# Side-chain changes in a nanobody modelled against alpha-galactosidase

The starting design is a nanobody that sits across a helical face of *Escherichia coli* alpha-galactosidase and the strand beside it. Residues are numbered sequentially along each chain, without an antibody numbering scheme.

Target sequence: MMSAPKITFIGAGSTIFVKNILGDVFHREALKTAHIALMDIDPTRLEESHIVVRKLMDSAGASGKITCHTQQKEALQDADFVVVAFSDWRL

Starting design: QVQLQESGGGLVQPGGSLRLSCAASGLPSSIYSTSWYRQAPGKERELVATTRPLLGTTQYADSVKGRFTISRDNAKNTVSLQMNSLKPEDTAVYYCNLLEFRGGGAEEYWGQGTQVTVSS

The two are predicted to dock like this:
């Protein structure tokens, strides 16, 4: 039995982007156990993103855990996949 | 390790009240978002109430506004959901959910659920 993959979103305050990517991810049964790590430098955006991602995972029948991070190092630790929101690179 | 235990569920008549409690153990910090979710048979789990300490807001599902109140007791490290004017449509398993911030991160925690049944 394989351990659950970790998928880390950098710039997770881009909630529409995260929702769209996770919608595609959860079409794959093997990814429905994935740990979803949400990273953004603004923790208030993470509170909102958590609510949206929890609803998406419940609707998709995804059983993985959700973690939130304001530090990139923790978010990236042991990540199997990393997704970066383009809009957070404008600075 | 954080553990959540819900209590206070039961059978109640329409129009009645119940108070659910969620006791948290293993929490070294007092900063966390707390939510109550519910799931009725054959339905998706839905958000009922949430408090978001970093945004400073509290939100309720439209179906429970004015009837339910989420609150926190720091002395007992518990979160409560006061449910008034209960309707048969409120019948569900109610789950406590915590997002606990530690340093630069937060983890999500769930309780095991408590059954609420509203029936004459």
């Amino acid at each position: 039995m394989m351990s659950a993959p970790k998928i880390t979103f950098i710039g997770a305050g881009s909630t529409i982007f995260v929702k769209n990517i996770l919608g595609d991810v959860f079409h794959r049964e093997a990814l429905k156990t994935a740990h979803i790590a949400l990273m953004d430098i603004d923790p208030t955006r993470l509170e909102e993103s958590h609510i949206v991602v929890r609803k998406l995972m419940d609707s998709a029948g995804a059983s993985g855990k959700i973690t939130c991070h304001t530090q990139q190092k923790e978010a990236l630790q042991d990540a199997d996949f990393v997704v970066v929101a383009f809009s957070d690179w404008r600075l | 390790q954080v553990q959540l235990q819900e209590s206070g569920g039961g059978l109640v008549q329409p129009g009645g009240s119940l108070r659910l409690s969620c006791a948290a153990s293993g929490l070294p910090s007092s900063i966390y978002s707390t939510s109550w979710y519910r799931q009725a048979p054959g339905k998706e789990r839905e958000l009922v109430a949430t408090t978001r300490p970093l945004l400073g807001t509290t939100q309720y599902a439209d179906s429970v506004k004015g009837r339910f109140t989420i609150s926190r007791d720091n002395a007992k490290n518990t979160v409560s959901l006061q449910m008034n004017s209960l309707k048969p449509e409120d019948t569900a398993v109610y789950y406590c959910n915590l997002l606990e911030f530690r340093g630069g991160g937060a983890e999500e925690y769930w309780g095991q659920g408590t059954q609420v049944t509203v029936s004459s």

The binder's CDR2 rests on the target's helical Pro43, Thr44 and Glu47, while its framework meets the target's Ile51, Arg54, Asp58 and Ser59. CDR3 follows the target strand from Ile66 to His69 and reaches the loop at Thr70.

All structures and outcomes here are model predictions, untested by experiment. Each round alters the template, meaning the best design so far, and is judged against it.

## Round 1

The first change puts tyrosine in place of Glu108, a CDR3 residue that forms a salt bridge with the target's Arg54, hydrogen-bonds to His50 and pairs backbones with Ile66. Grafting it onto the template is predicted to loosen its grip greatly. No reliable pose emerges, probably because a neutral ring cannot replace the charge pairing.

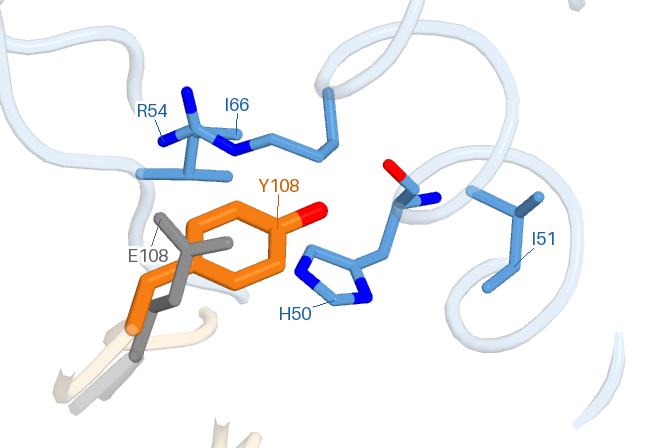
Tyrosine in place of Glu108, laid onto the template's pose near target His50, Arg54 and Ile66, with the old side chain gray, the new one orange and target residues blue. Throughout, dashed lines are the polar contacts of just the one model drawn; a bond that most other predictions lack is treated as absent in the text.

## Round 2

Arginine goes in place of Gly104, which hydrogen-bonds through its backbone to the target's Thr70. As a result, predicted affinity roughly holds. The arginine lies against target Gln71, perhaps offsetting the loss of the Thr70 bonds.

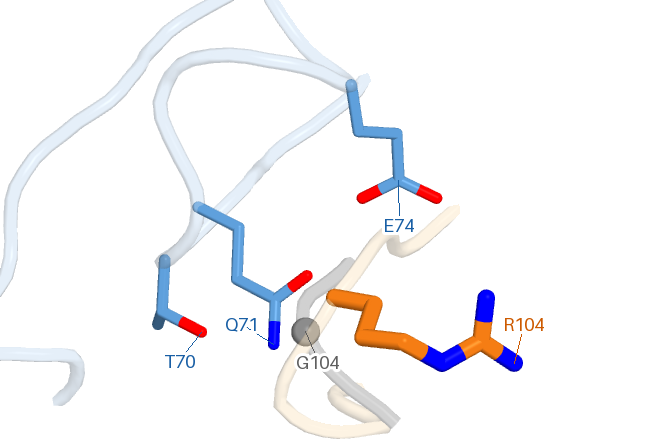
Arginine in place of Gly104, near target Thr70, Gln71 and Glu74.

## Round 3

Tyrosine is tried in place of Ala106, which rests on the target's Cys68 and pairs with its backbone. The change severely compromises modelled affinity. The binder finds no dependable placement, suggesting too little room for a ring where CDR3 meets the strand.

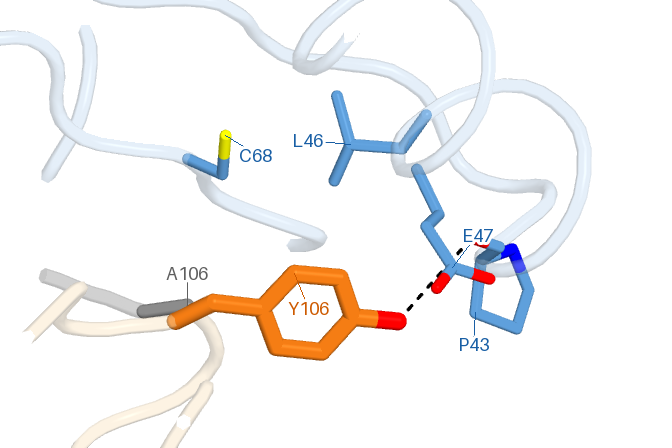
Tyrosine in place of Ala106, near target Pro43, Glu47 and Cys68.

## Round 4

In CDR2, arginine goes in place of Leu54, which covers the target's Pro43, Thr44 and Glu47 and makes a backbone hydrogen bond to the last. Grafting it onto the template greatly weakens the predicted grip. The pose becomes uncertain. Despite the nearby acid, this patch seems to favor nonpolar packing over a flexible, charged chain.

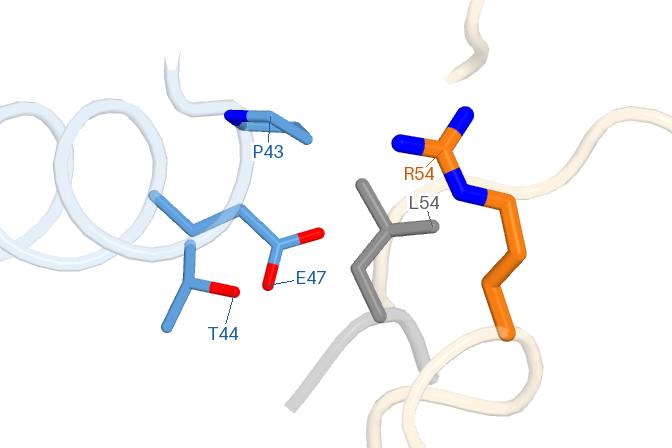
Arginine in place of Leu54, near target Pro43, Thr44 and Glu47.

## Round 5

This round combines tyrosine in place of Leu54, serine in place of Gly104 and leucine in place of Ala106. The old residues contact the target's Pro43 patch, Thr70 and Cys68, respectively. As a result, computed affinity falls sharply. No convincing pose remains; crowding at binder position 106 is plausible, but no change is isolated.

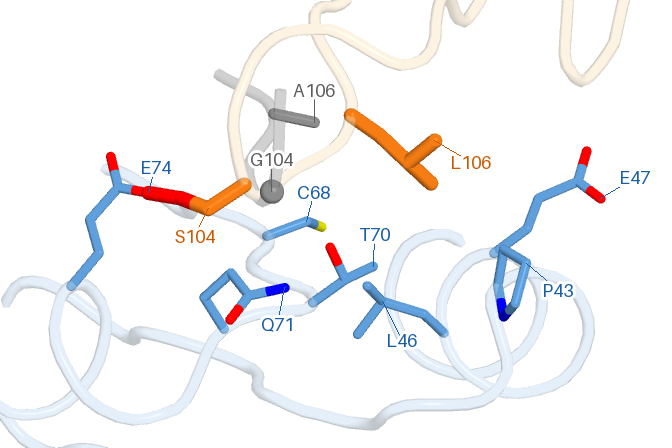
Serine in place of Gly104 and leucine in place of Ala106, near target Cys68, Thr70 and Gln71.

## Round 6

Aspartate goes in place of Gly104, the binder's link to target Thr70. The change essentially spares predicted affinity. Backbone pairing with Thr70 survives, and the side chain meets the target's Gln71 and Glu74. Repulsion from Glu74 may cancel the benefit of that packing.

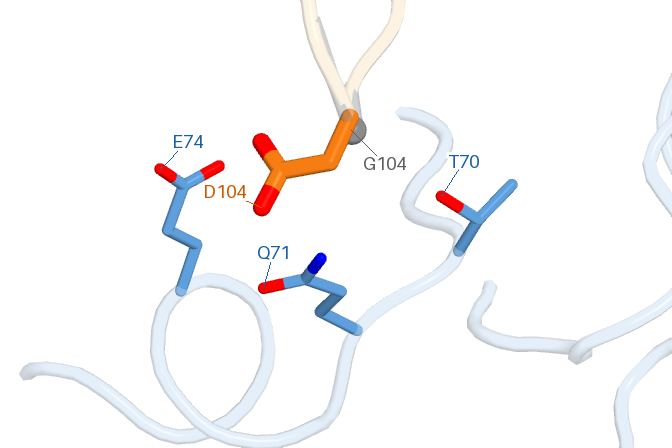
Aspartate in place of Gly104, near target Thr70, Gln71 and Glu74.

## Round 7

Methionine goes in place of both Leu55 and Phe101, with glutamine in place of Ala106. Leu55 touches the target's Thr44, Glu47 and Glu48, Phe101 its Glu47, and Ala106 its Cys68. Grafting these onto the template is expected to loosen its hold drastically. No trustworthy pose results, and the loss cannot be apportioned among the changes.

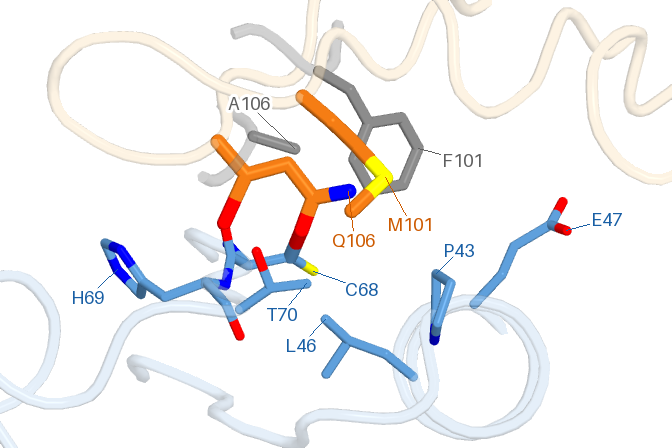
Glutamine in place of Ala106 and methionine in place of Phe101, near target Pro43, Glu47 and Cys68.

## Round 8

The changes are isoleucine in place of Leu54, leucine in place of Gly105 and methionine in place of Ala106. Leu54 covers the target's Pro43 patch, Gly105 only grazes its Cys68, His69 and Glu74, and Ala106 sits on Cys68. As a result, predicted affinity decreases.

The binder shifts. Its Leu105 meets target His69, and Met106 reaches Pro43 and Glu47 while staying paired with Cys68. Binder Arg52 and Phe101 gain contacts, but Ile54 makes no lasting one, and Tyr37, Leu55 and Leu99 each lose packing. Accommodating the larger CDR3 side chains may cost fit elsewhere.

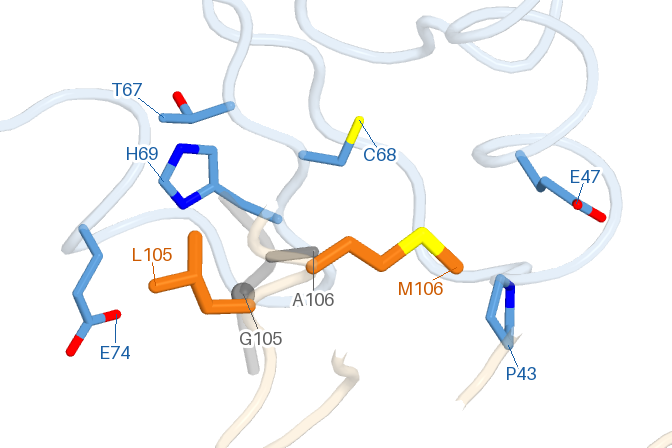
Methionine in place of Ala106 and leucine in place of Gly105, near target Glu47, Cys68 and His69.

## Round 9

Proline goes in place of Arg52, a CDR2 residue that lies against the target's Glu47 and forms a salt bridge with Glu48. The change heavily compromises predicted affinity. The model cannot settle on a pose, possibly because proline both removes the charge and constrains the loop.

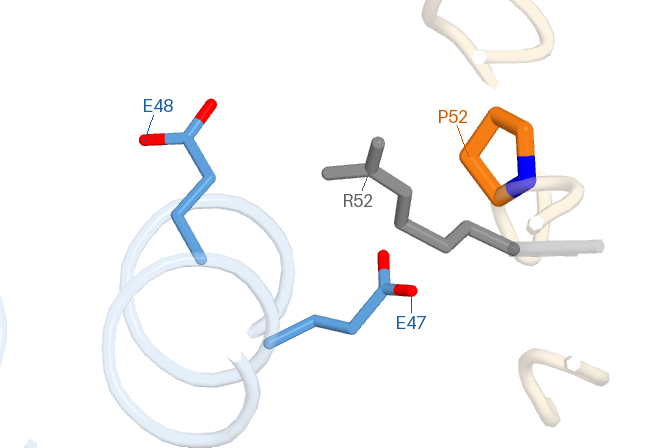
Proline in place of Arg52, near target Glu47 and Glu48.

## Round 10

CDR3 receives glutamine in place of Leu99, leucine in place of Gly104 and phenylalanine in place of Gly105. Leu99 rests on the target's His50 and Cys68, Gly104 bonds to Thr70, and Gly105 skims the strand. Grafting these onto the template greatly loosens its modelled grip. No firm pose is found; lost nonpolar packing or added bulk could be responsible.

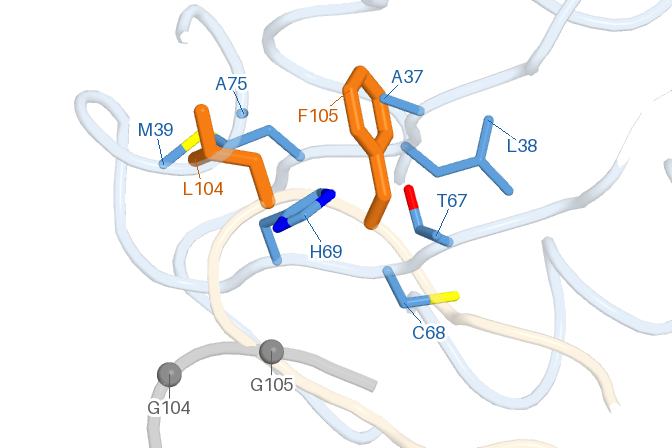
Leucine in place of Gly104 and phenylalanine in place of Gly105, laid onto the template's pose near target Thr67, Cys68 and His69.

## Round 11

Glutamine goes in place of Leu54, over the target's Pro43, Thr44 and Glu47. As a result, expected affinity drops steeply. The pose is again undefined, suggesting that a flexible polar chain suits this patch poorly even when uncharged.

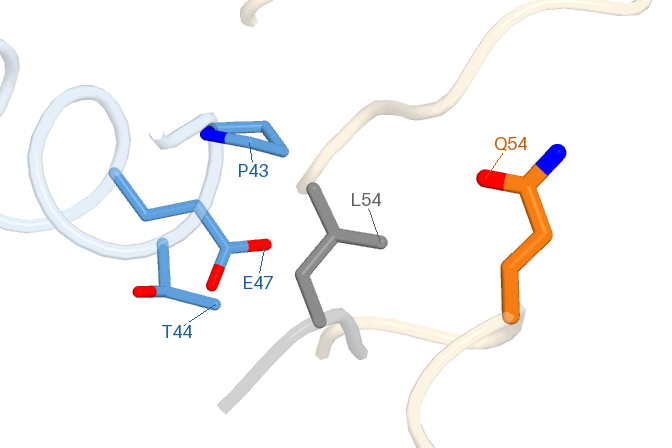
Glutamine in place of Leu54, laid onto the template's pose near target Pro43, Thr44 and Glu47.

## Round 12

Threonine is tried in place of Leu99, which spans the target's helical His50 and its strand residue Cys68. The change badly compromises computed affinity. No credible pose remains, and threonine is probably too short and polar to fill that space.

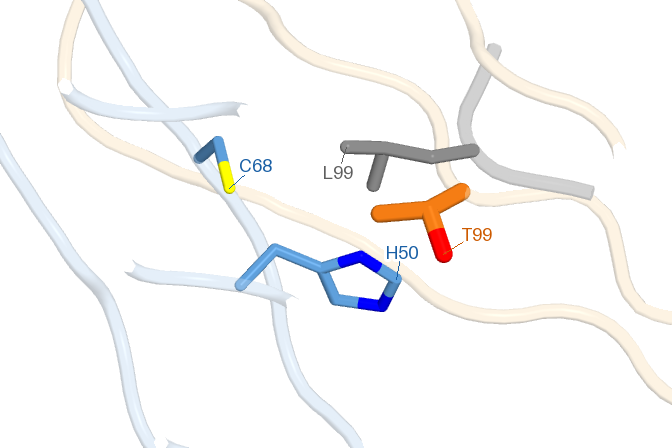
Threonine in place of Leu99, laid onto the template's pose near target His50 and Cys68.

## Round 13

Glutamine alone now goes in place of Ala106, the partner of target Cys68. Grafting it onto the template loosens the predicted grip. The loss is milder than with tyrosine, though the pose is still unreliable. A longer side chain may disturb the close approach of the backbones.

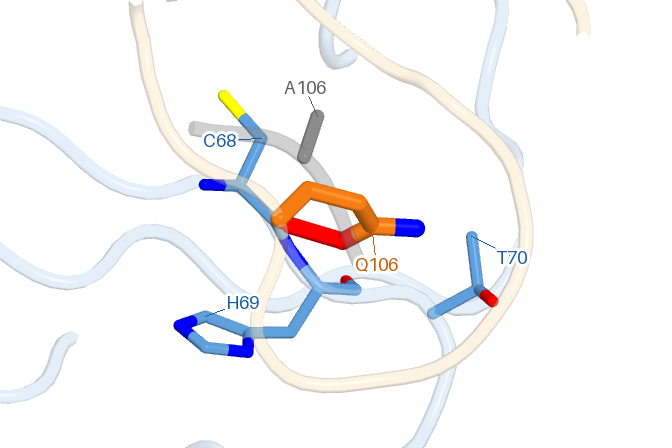
Glutamine in place of Ala106, near target Cys68, His69 and Thr70.

## Round 14

This round puts phenylalanine in place of Leu54, valine in place of Leu55 and aspartate in place of Gly104. The leucines together cover the target's Pro43, Thr44, Glu47 and Glu48, while the glycine bonds to Thr70. As a result, modelled affinity stays about level.

Binder Phe54 keeps all of leucine's contacts, so a ring apparently fits here. Val55 retains target Thr44 and Glu47 but not Glu48, and Asp104 only brushes the target.

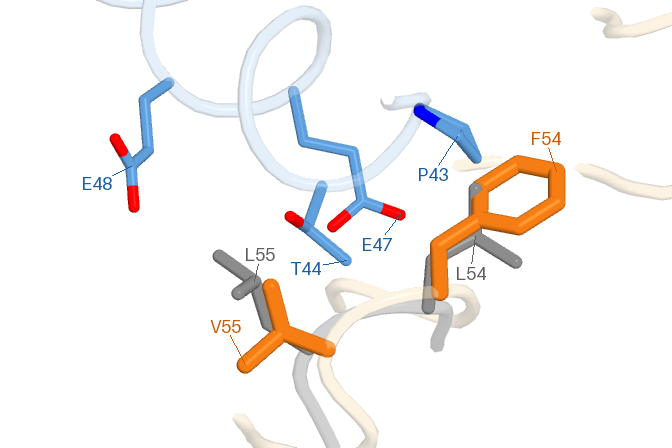
Phenylalanine in place of Leu54 and valine in place of Leu55, near target Pro43, Thr44, Glu47 and Glu48.

## Round 15

Threonine goes in place of Gly104, beside the target's Thr70. The change boosts predicted affinity and enters the template. Thr104 keeps the Thr70 bonds, lies against target Gln71 and hydrogen-bonds to Glu74, although binder Glu108 loses its packing on Ile66. A small, neutral hydroxyl side chain seems to add contact without aspartate's repulsion.

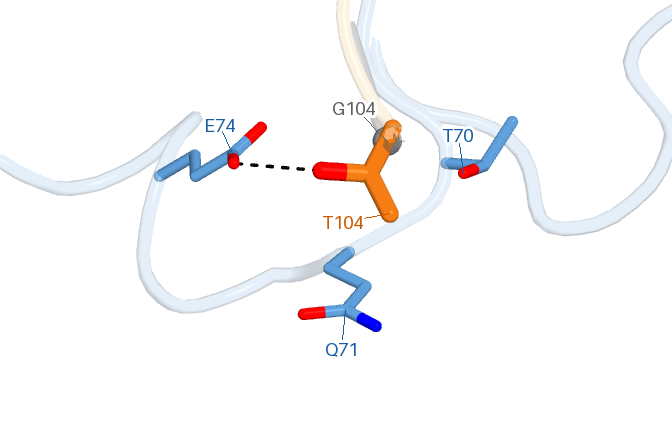
Threonine in place of Gly104, near target Thr70, Gln71 and Glu74.

## Round 16

Threonine next goes in place of Gly105, which scarcely reaches the target's Cys68, His69 and Glu74. Grafting it onto the template improves the computed grip, and it is carried forward. Thr105 hydrogen-bonds to target His69 and Glu74, which apparently outweighs the loss of a bond between binder Thr104 and target Thr70.

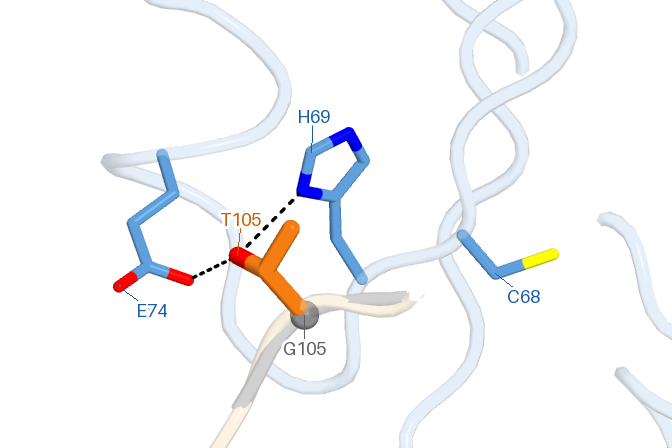
Threonine in place of Gly105, near target Cys68, His69 and Glu74.

## Round 17

With both threonines present, tyrosine again goes in place of Ala106, which still pairs with the backbone of target Cys68. As a result, predicted affinity plunges. No dependable pose forms, so the neighboring changes seem to have made no room for a ring.

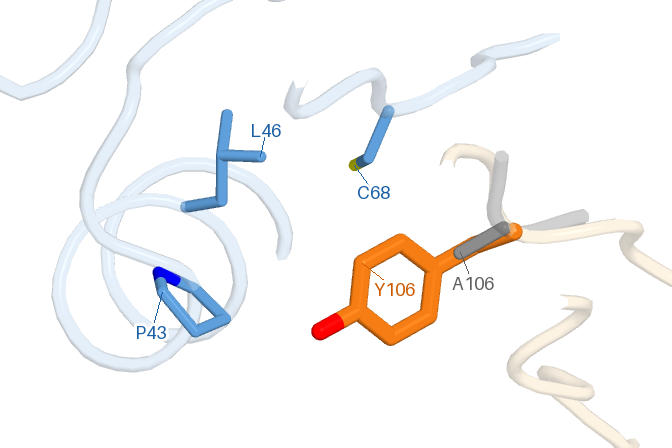
Tyrosine in place of Ala106, near target Pro43, Leu46 and Cys68.

## Round 18

The changes are valine in place of Pro53, tyrosine in place of Leu54 and leucine in place of Glu100. Pro53 hardly touches the target's Glu47, Leu54 covers its Pro43 patch, and Glu100 has no persistent target contact. Together they boost predicted affinity, and all are kept.

Binder Val53 gains a backbone hydrogen bond to target Glu47, plausibly through the amide hydrogen that proline lacks. Tyr54 preserves leucine's contacts, and Leu100 makes no lasting ones. Binder Glu108 now packs against target His50 and Ile66, while Thr105 loses its bond to Glu74. No single change can be credited.

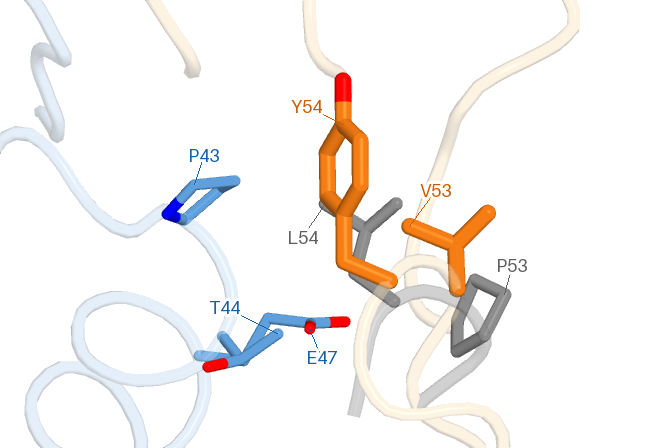
Tyrosine in place of Leu54 and valine in place of Pro53, near target Pro43, Thr44 and Glu47.

## What the target favors in a binder

The best design overall comes from round 18 and carries Val53, Tyr54, Leu100, Thr104 and Thr105. Its interface is confidently modelled, and it is predicted to bind far better than the start.

Final design: QVQLQESGGGLVQPGGSLRLSCAASGLPSSIYSTSWYRQAPGKERELVATTRVYLGTTQYADSVKGRFTISRDNAKNTVSLQMNSLKPEDTAVYYCNLLLFRGTTAEEYWGQGTQVTVSS

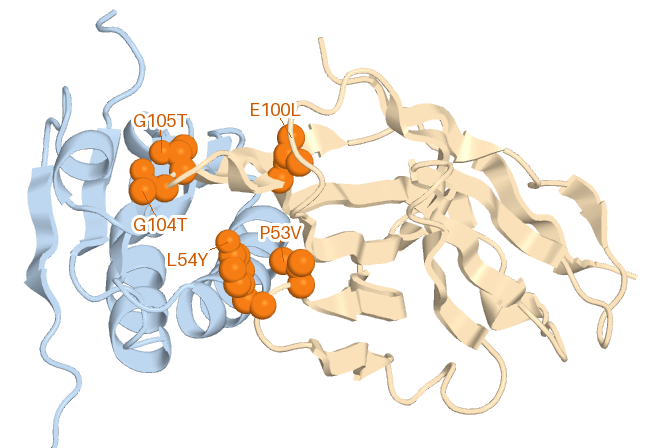
The final complex, with the target pale blue, the binder pale orange and side chains that differ from the start as orange spheres.

Along the target strand, the predictions favor a closely fitted CDR3: leucine at binder position 99 against His50 and Cys68, alanine at 106 beside Cys68, and glutamate at 108 paired with Arg54. Threonine suits binder positions 104 and 105, facing the target's His69, Thr70 and Gln71, though their bonds to Glu74 do not persist in the final model.

On the helix, they favor arginine at binder position 52, backbone hydrogen bonds from 53 to 55 toward target Glu47, and leucine or an aromatic ring at 54 over Pro43 and Thr44. The framework contacts persist but were never varied.

The predictions argue against enlarging binder Ala106, placing arginine or glutamine at 54, putting a polar residue at 99, or replacing the charged Arg52 and Glu108 with proline and tyrosine, respectively. Charge at 104 is tolerated but brings no predicted gain.